# Designing a minibinder against a Bet v I/Major latex protein

The target is a Bet v I/Major latex protein domain-containing protein from Hevea brasiliensis.

Target sequence: MALVGKLETEIEVKSSAEKFFSTYRAKAHIVPKTHHENLLSVEVHEGDLYSSGSIKQWTFNLDGKVHTLKGKIHVDEEKKSVTSVTVEGEILNNYKSFNVTIQVIPKNEGSLVKWIWEYEKVSLDIPDPKKFQDLAINVT

Starting binder sequence: EDEDEDEEELDKQMLIVMMDVLLEAIVFMVLRPEEEEDELDEEEVEEIEKEVKDIANALFGGMEEYLKEFNQ

Folding the sequences together gives this model.
Amino acid sequence: MALVGKLETEIEVKSSAEKFFSTYRAKAHIVPKTHHENLLSVEVHEGDLYSSGSIKQWTFNLDGKVHTLKGKIHVDEEKKSVTSVTVEGEILNNYKSFNVTIQVIPKNEGSLVKWIWEYEKVSLDIPDPKKFQDLAINVT
Amino acid sequence: EDEDEDEEELDKQMLIVMMDVLLEAIVFMVLRPEEEEDELDEEEVEEIEKEVKDIANALFGGMEEYLKEFNQ
């Protein structure tokens, strides 16, 4: 029985974690503001935008449809990891629980970025999220 | 046919979750205050919110395009 599952993907990056993640900030400066926005809002329900234990509701527009996701964030400063625990969202129609972690492990040169998916499916017919290991590699 | 639509919907659900955790990682690594002073004013919070939206919008285009190719 494979209702409970865990997937991991590790990507080597050539810089420190902060420098690597800063490239997303640089990319944001070149995106035209005249296009349709995908992130419509982020609402803080508990805590704030950046504190461990905070609960936030994200509202996204994808292909003209609005989707919401409420996640609880856990930050582990020592491990340099961030976990989003899904509290509410359409994904819970398919998974009883769905948590995703990004952890950064420093190396002598560069860093290792780990993505970790931990989940419980509602039934065996629900696929493992293997295609999203590929997406993590693509975006990292 | 109905199975194809269900796969696309699940893909969108997964994309949203991955975007959430990626944005949270960027907040943790880049955007949050280095000092635990707990003295961010409204303007500083709004600036972080604006930057999160800008980053998310830049990221979503690439992730959506990737998923469309993957579903081929």
């Amino acid at each position: 029985m494979a209702l409970v599952g865990k997937l991991e993907t590790e990507i080597e990056v050539k810089s420190s974690a902060e420098k690597f993640f800063s490239t997303y900030r640089a990319k944001a400066h070149i995106v035209p503001k005249t296009h349709h926005e995908n992130l419509l809002s982020v609402e803080v329900h508990e805590g704030d935008l950046y504190s461990s234990g905070s609960i936030k509701q994200w509202t996204f527009n994808l292909d003209g449809k609005v989707h919401t996701l409420k996640g609880k964030i856990h930050v582990d400063e020592e491990k340099k990891s961030v976990t989003s625990v899904t509290v509410e969202g359409e994904i819970l129609n398919n998974y009883k629980s769905f948590n995703v972690t990004i952890q950064v492990i420093p190396k002598n040169e560069g860093s290792l970025v780990k993505w970790i998916w931990e989940y419980e499916k509602v039934s065996l017919d629900i696929p493992d999220p293997k295609k999203f290991q590929d997406l993590a590699i693509n975006v990292t | 046919e109905d199975e194809d639509e269900d796969e696309e919907e699940l893909d969108k659900q997964m994309l949203i979750v991955m975007m959430d955790v990626l944005l949270e990682a960027i907040v943790f690594m880049v955007l949050r205050p280095e000092e635990e002073e707990d003295e961010l004013d409204e303007e500083e919070v709004e600036e972080i919110e604006k930057e999160v939206k800008d980053i998310a919008n830049a990221l979503f285009g690439g992730m959506e395009e990737y998923l469309k190719e993957f579903n081929q």

All structures and outcomes here come from computer prediction, and no binding has been measured.

## Variant 1

Can M to R at position 14, with D to Q at 20, be regarded as beneficial? In the binder's first helix, M14 touches target F98, P129 and F132, while D20 hydrogen-bonds to target W58 and S84.

No, predicted binding is far worse, and the binder cannot be placed reliably. Burying arginine's charge among nonpolar residues is a plausible cause, though neither mutation is tested alone.

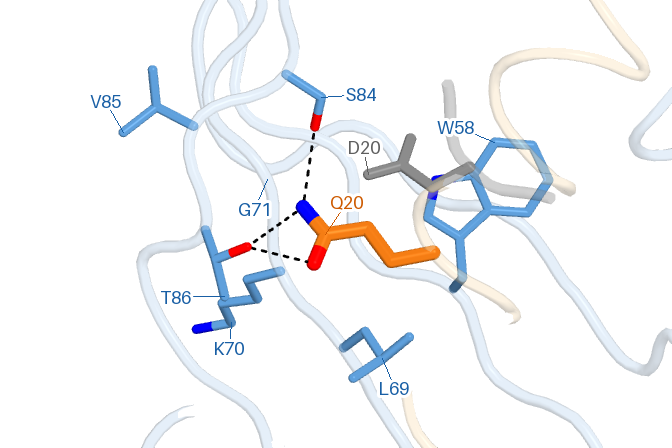
D to Q at position 20 near target W58, L69 and S84, with old side chains gray, new ones orange and target residues blue. The close-ups each come from a single predicted structure, whose polar contacts are dashed; only those that persist from model to model count as bonds in the text.

## Variant 2

Good or bad for binding: F to D at position 28 and N to Y at 57? Binder F28 rests against target V75, E77 and V82. N57, in the binder's second helix, hydrogen-bonds to the backbone of target N38 and L39.

Very bad, the model predicts, with no dependable binding arrangement. Aspartate may be repelled by E77, and tyrosine probably cannot reproduce asparagine's hydrogen bonds.

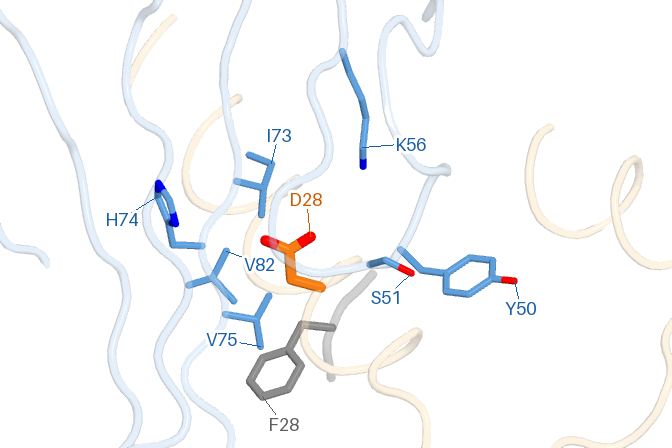
F to D at position 28, overlaid on the earlier pose, near target V75 and V82.

## Variant 3

What are Q to A at position 13, L to T at 40 and I to L at 48 likely to do? Binder Q13 hydrogen-bonds to the backbone of target I91, while binder L40 and I48 touch target Y50 and L49, respectively.

They likely diminish binding sharply, and the modelled complex becomes uncertain. Alanine's side chain cannot hydrogen-bond and threonine offers less nonpolar surface, so either could contribute.

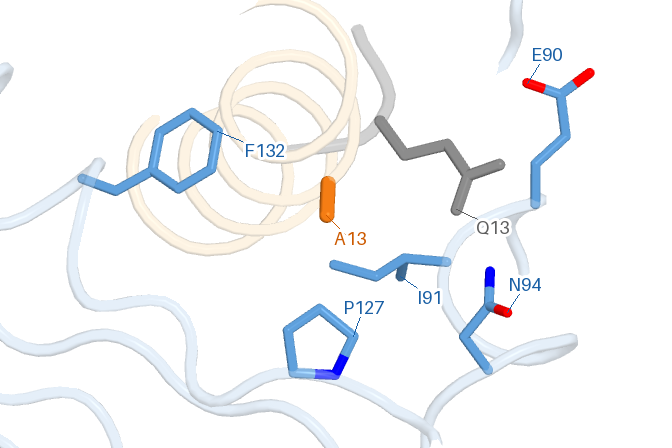
Q to A at position 13, overlaid on the earlier pose, near target E90, I91 and N94.

## Variant 4

Should we worry about A to L at position 25 and V to M at 30? Both original binder residues touch F21 on a target helix.

Yes, binding is predicted to worsen. L25 additionally reaches target V82, I102 and V104, and M30 reaches target S22, but binder L22 loses target F21 and Y24. The added bulk may disturb neighbouring packing.

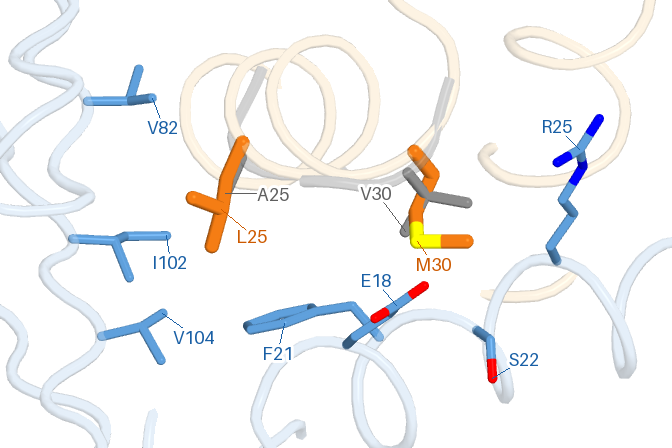
A to L at position 25 and V to M at 30, near target F21, S22 and I102.

## Variant 5

Do V to P at position 21 and R to E at 32 leave binding unchanged? Binder V21 nestles against target S84, V100, I102 and W115, and binder R32 forms a salt bridge with target E77.

No, predicted binding drops steeply, leaving no trustworthy placement. Proline may distort the first helix, while glutamate would turn attraction to E77 into repulsion.

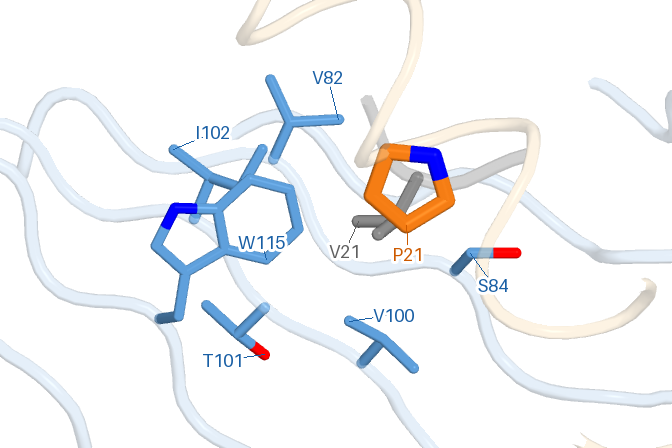
V to P at position 21, near target V100, I102 and W115.

## Variant 6

Can L to F at position 10, L to N at 15 and K to A at 53 be considered beneficial? Binder L10 touches target P127, L15 touches target L62, and K53 hydrogen-bonds to the backbone of target L40.

No, they are predicted to be highly detrimental, and the binder's position is unresolved. Losing a nonpolar contact and a hydrogen bond may matter, but the culprit is unclear.

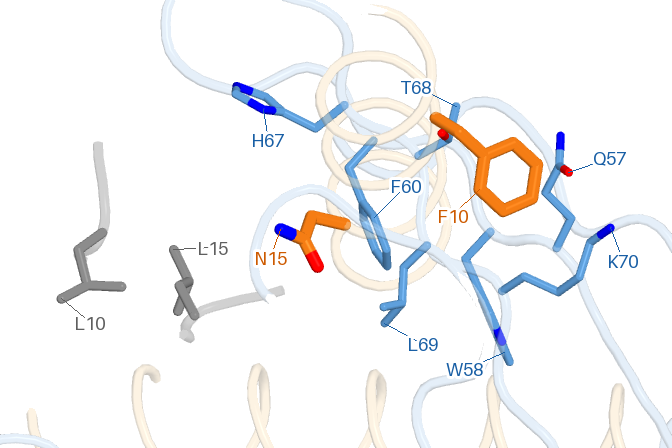
L to F at position 10 and L to N at 15, overlaid on the earlier pose, with target W58, F60 and H67.

## Variant 7

Good or bad: M to Q at position 29 and K to R at 53? Binder M29 contacts target F21 and V104, and K53 lies along target L39 and bonds to target L40.

Neither, according to the prediction. Q29 keeps F21, R53 only grazes target E37 and L39, and binder K12 gains target H67. The lost contacts seem dispensable here. The starting binder remains the best design so far.

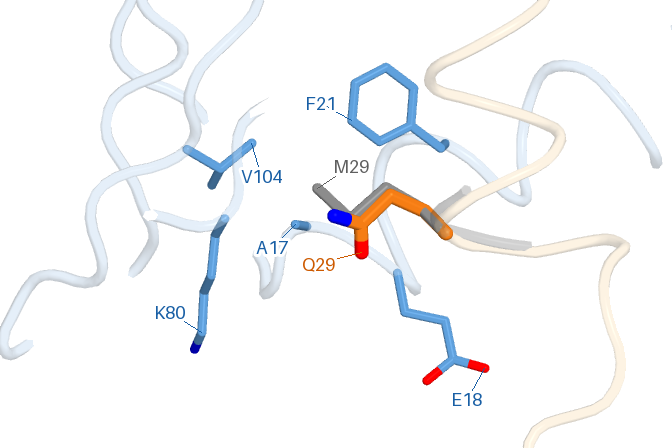
M to Q at position 29, near target F21 and V104.

## Variant 8

What are Y to F at position 66 and N to H at 71 likely to do? Late in the second helix, binder Y66 touches target L135 and N138, while N71 has no lasting partner.

Likely nothing, so neither is kept. F66 retains those contacts and adds target D134, and H71 brushes target K131. The tyrosine hydroxyl appears unnecessary.

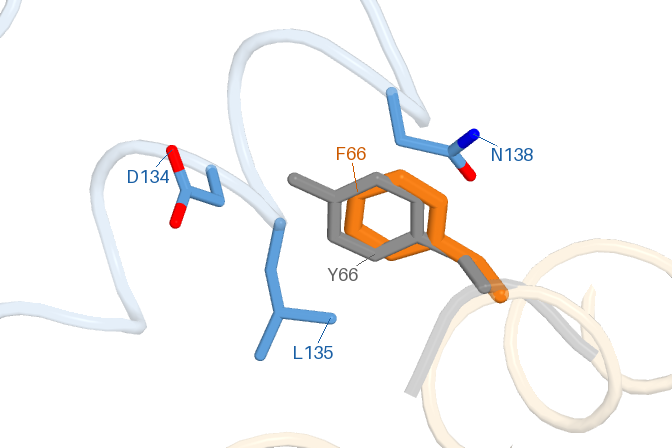
Y to F at position 66, beside target D134, L135 and N138.

## Variant 9

Should we worry about M to I at position 14 and I to L at 16? Binder M14 meets target F98, P129 and F132, and I16 meets target F60, L62, H67 and L69.

No, predicted binding improves, making this the best design so far, and both mutations carry forward. I14 keeps F98 and F132, L16 keeps F60 and H67, and binder L10 gains target Y95. These nonpolar shapes may fit better, though the contacts alone do not explain the gain.

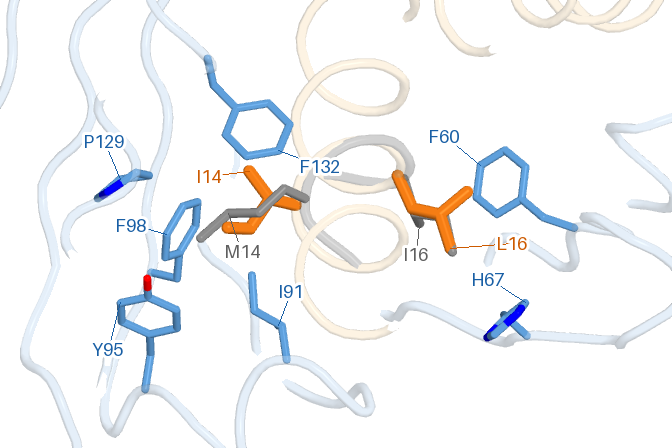
M to I at position 14 and I to L at 16, near target F60, H67, F98 and F132.

## Variant 10

Is binding unchanged by D to V at position 20, V to A at 21 and Y to F at 66? Binder D20 touches target W58 and L69 and hydrogen-bonds to target S84. V21 contacts target S84, V100, T101, I102 and W115, and Y66 contacts target D134, L135 and N138.

No, predicted binding goes up, and all three join the best design so far. V20 trades the hydrogen bond for target F60, A21 retains only V100, and F66 keeps its partners. Since F66 seemed neutral in variant 8, the gain probably comes from better fit at 20, 21 or both.

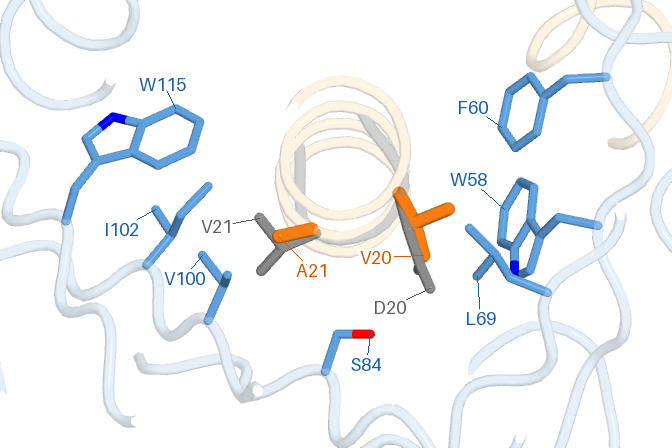
V to A at position 21 and D to V at 20, near target W58, F60 and V100.

## Variant 11

Can A to S at position 21, L to M at 22 and K to H at 68 be regarded as beneficial? Binder A21 touches target V100, L22 touches target Y24, I102, W115 and V139, and K68 has no regular partner.

No, the predicted effect is detrimental. S21 still meets V100 and H68 stays free, but M22 loses Y24 and I102. Looser packing, or a hydroxyl in nonpolar surroundings, may be responsible.

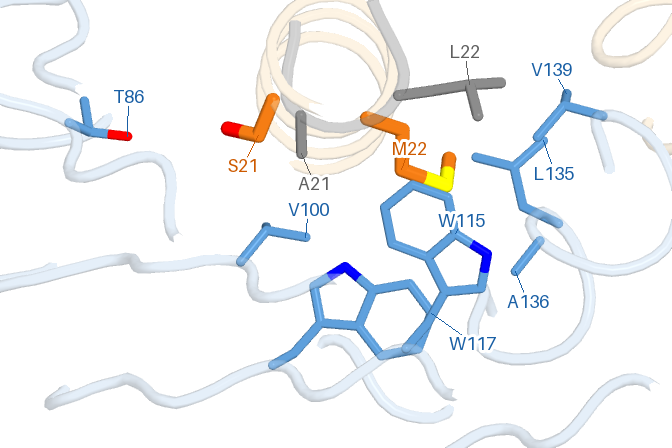
L to M at position 22 and A to S at 21, near target V100, W115 and V139.

## Variant 12

Good or bad: L to I at position 10 and V to E at 20? Binder L10 contacts target N94, Y95 and P127, and V20 contacts target W58, F60 and L69.

Neither, in the model, and the mutations are dropped. I10 keeps only N94, which binder Q13 now hydrogen-bonds to. E20 loses F60 but bonds to target S84, which may offset the cost of burying an acid.

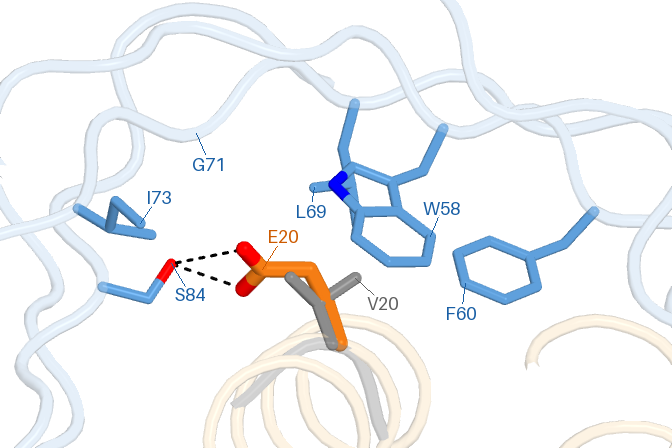
V to E at position 20, near target W58, L69 and S84.

## Variant 13

What are Q to N at position 13 and K to R at 53 likely to do? Binder Q13 sits against target E90 and I91, and K53 contacts target L39 and the backbone of L40.

They likely weaken binding greatly, with no credible complex predicted. R53 was tolerated in variant 7, so suspicion falls on asparagine, which may be too short to stand in for glutamine.

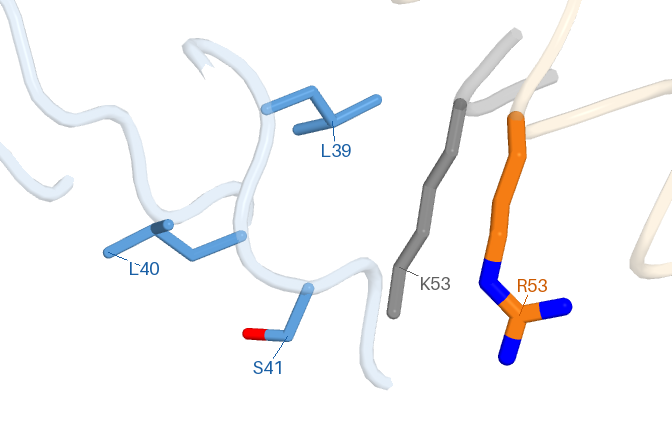
K to R at position 53, overlaid on the earlier pose, near target L39 and L40.

## Variant 14

Should we worry about L to M at position 15, A to E at 21 and N to I at 71? Binder L15 and N71 only skim target F132 and K131, respectively, while A21 touches target V100.

Yes, predicted binding is far worse, and the placement is unreliable. Glutamate is the likeliest cause, as it would bring charge into a nonpolar pocket.

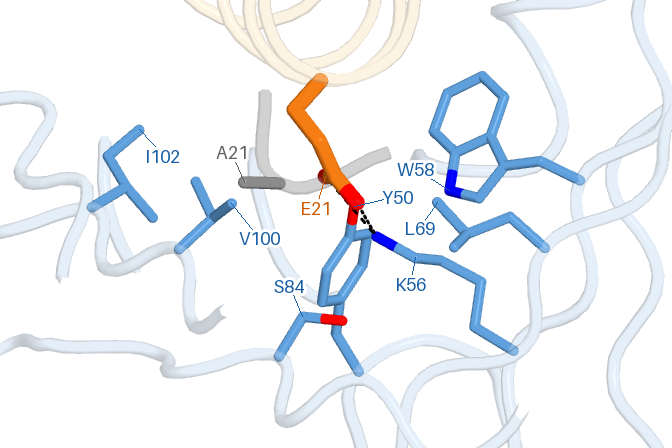
A to E at position 21, near target S84, V100 and I102.

## Variant 15

Do A to M at position 25 and F to L at 60 leave binding unchanged? Binder A25 touches target F21 and I102, and binder F60 touches target N38, F60 and L62.

No, predicted binding rises, and both enter the best design so far. M25 extends to target S81 and V82, L60 gives up L62, and binder V17 and A21 gain target V100 and I102, respectively. Flexible methionine may fill this space more comfortably than leucine in variant 4, although the backgrounds and accompanying mutations differ.

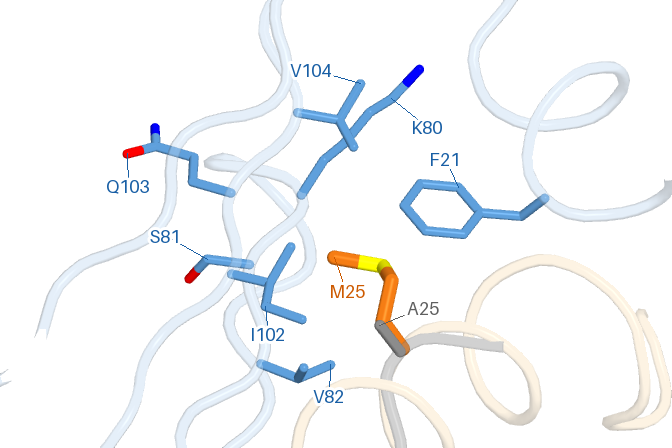
A to M at position 25, near target F21, S81, V82 and I102.

## Variant 16

Can I to K at position 26 and P to E at 33 be considered beneficial? Binder I26 lies against target F21 and Y24, and loop residue P33 against target Y50.

No, the predicted harm is large. K26 still touches F21 and bonds to its backbone but loses Y24, while E33 shifts to target E18. Binder V30 and R32 also lose contacts, suggesting that the helix end and loop are displaced.

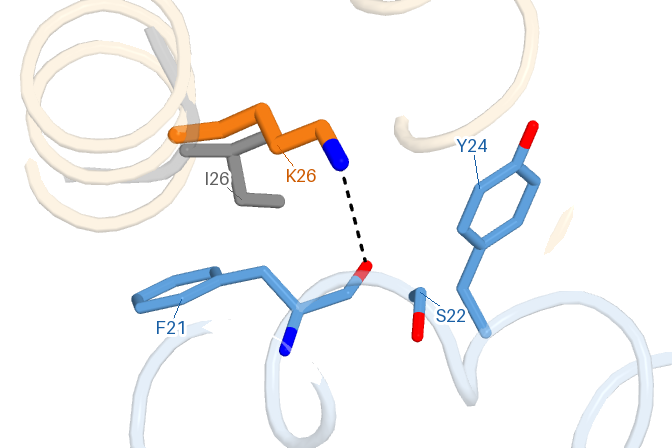
I to K at position 26, near target F21, S22 and Y24.

## Variant 17

Good or bad: I to K at position 26 with A to Y at 58? Binder I26 contacts target F21 and Y24, and A58 fits against target A28 and V31.

Very bad, by prediction. K26 again exchanges Y24 for a backbone hydrogen bond, Y58 finds no stable partner, and binder L22 loses F21. Lysine probably suits this aromatic patch poorly, and tyrosine may be too large for alanine's niche.

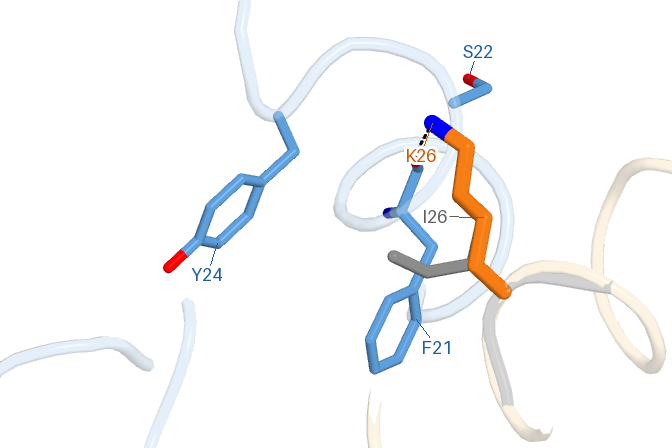
I to K at position 26, beside target F21 and Y24.

## Variant 18

What are L to I at position 15 and A to R at 21 likely to do? Binder L15 lightly contacts target L62, F132 and L135, while A21 meets target V100 and I102.

They likely diminish binding severely, leaving the modelled arrangement in doubt. Together with variant 14, this suggests that position 21 cannot house a long charged side chain of either sign, though both variants also alter 15.

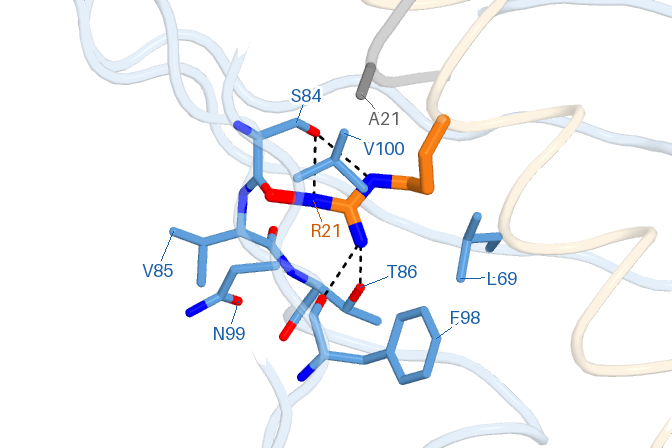
A to R at position 21, near target S84, F98 and V100.

## Variant 19

Should we worry about I to K at position 26, N to Q at 57 and A to Y at 58? Binder I26 touches target F21 and Y24, N57 bonds to the backbone of target N38 and L39, and A58 touches target A28 and V31.

Yes, binding is predicted to worsen greatly. K26 again loses Y24, Q57 bonds to the backbone of target H36 instead, and Y58 meets target K27 and A28. Binder L67 loses target K131 and L135. Lysine at 26, shared with variants 16 and 17, is the leading suspect but is never tested alone.

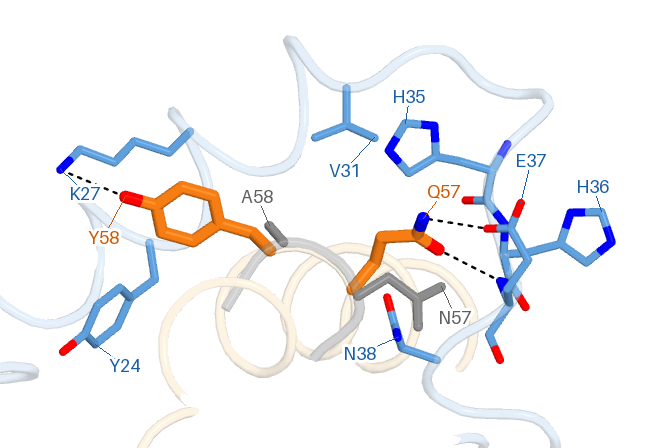
N to Q at position 57 and A to Y at 58, near target K27, V31, H36 and N38.

## The resulting design

Variant 15 is the overall best, with a confidently modelled interface and far better predicted binding than the start. It carries I14, L16, V20, A21, M25, L60 and F66.

Final binder sequence: EDEDEDEEELDKQILLVMMVALLEMIVFMVLRPEEEEDELDEEEVEEIEKEVKDIANALLGGMEEFLKEFNQ

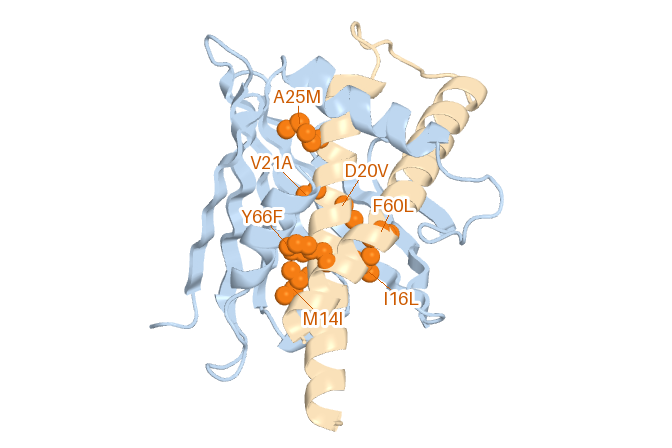
The final complex, with the target pale blue, the binder pale orange and side chains that differ from the start as orange spheres.

## What this target wants

The predictions favor a largely nonpolar first helix. Binder I14, V17 and M18 cover the patch around target F98, W117 and F132, while L16 and V20 meet target F60. Position 21 suits a small nonpolar residue against target V100 and I102. Binder L22, M25 and I26 gather around target F21, and F28 covers target V75 and V82. On the second helix, small A58 fits target A28 and V31, and M63, F66 and L67 cover target L135.

The favored designs also keep binder Q13 and N57 for backbone hydrogen bonds, and R32 opposite target E77. Position 20 tolerates an acid that can bond to target S84.

The predictions argue against charge at 14, 21, 26 and 28, proline at 21, shortening Q13 and bulk at 58. Because the mutations come in combinations, each of these preferences is an inference.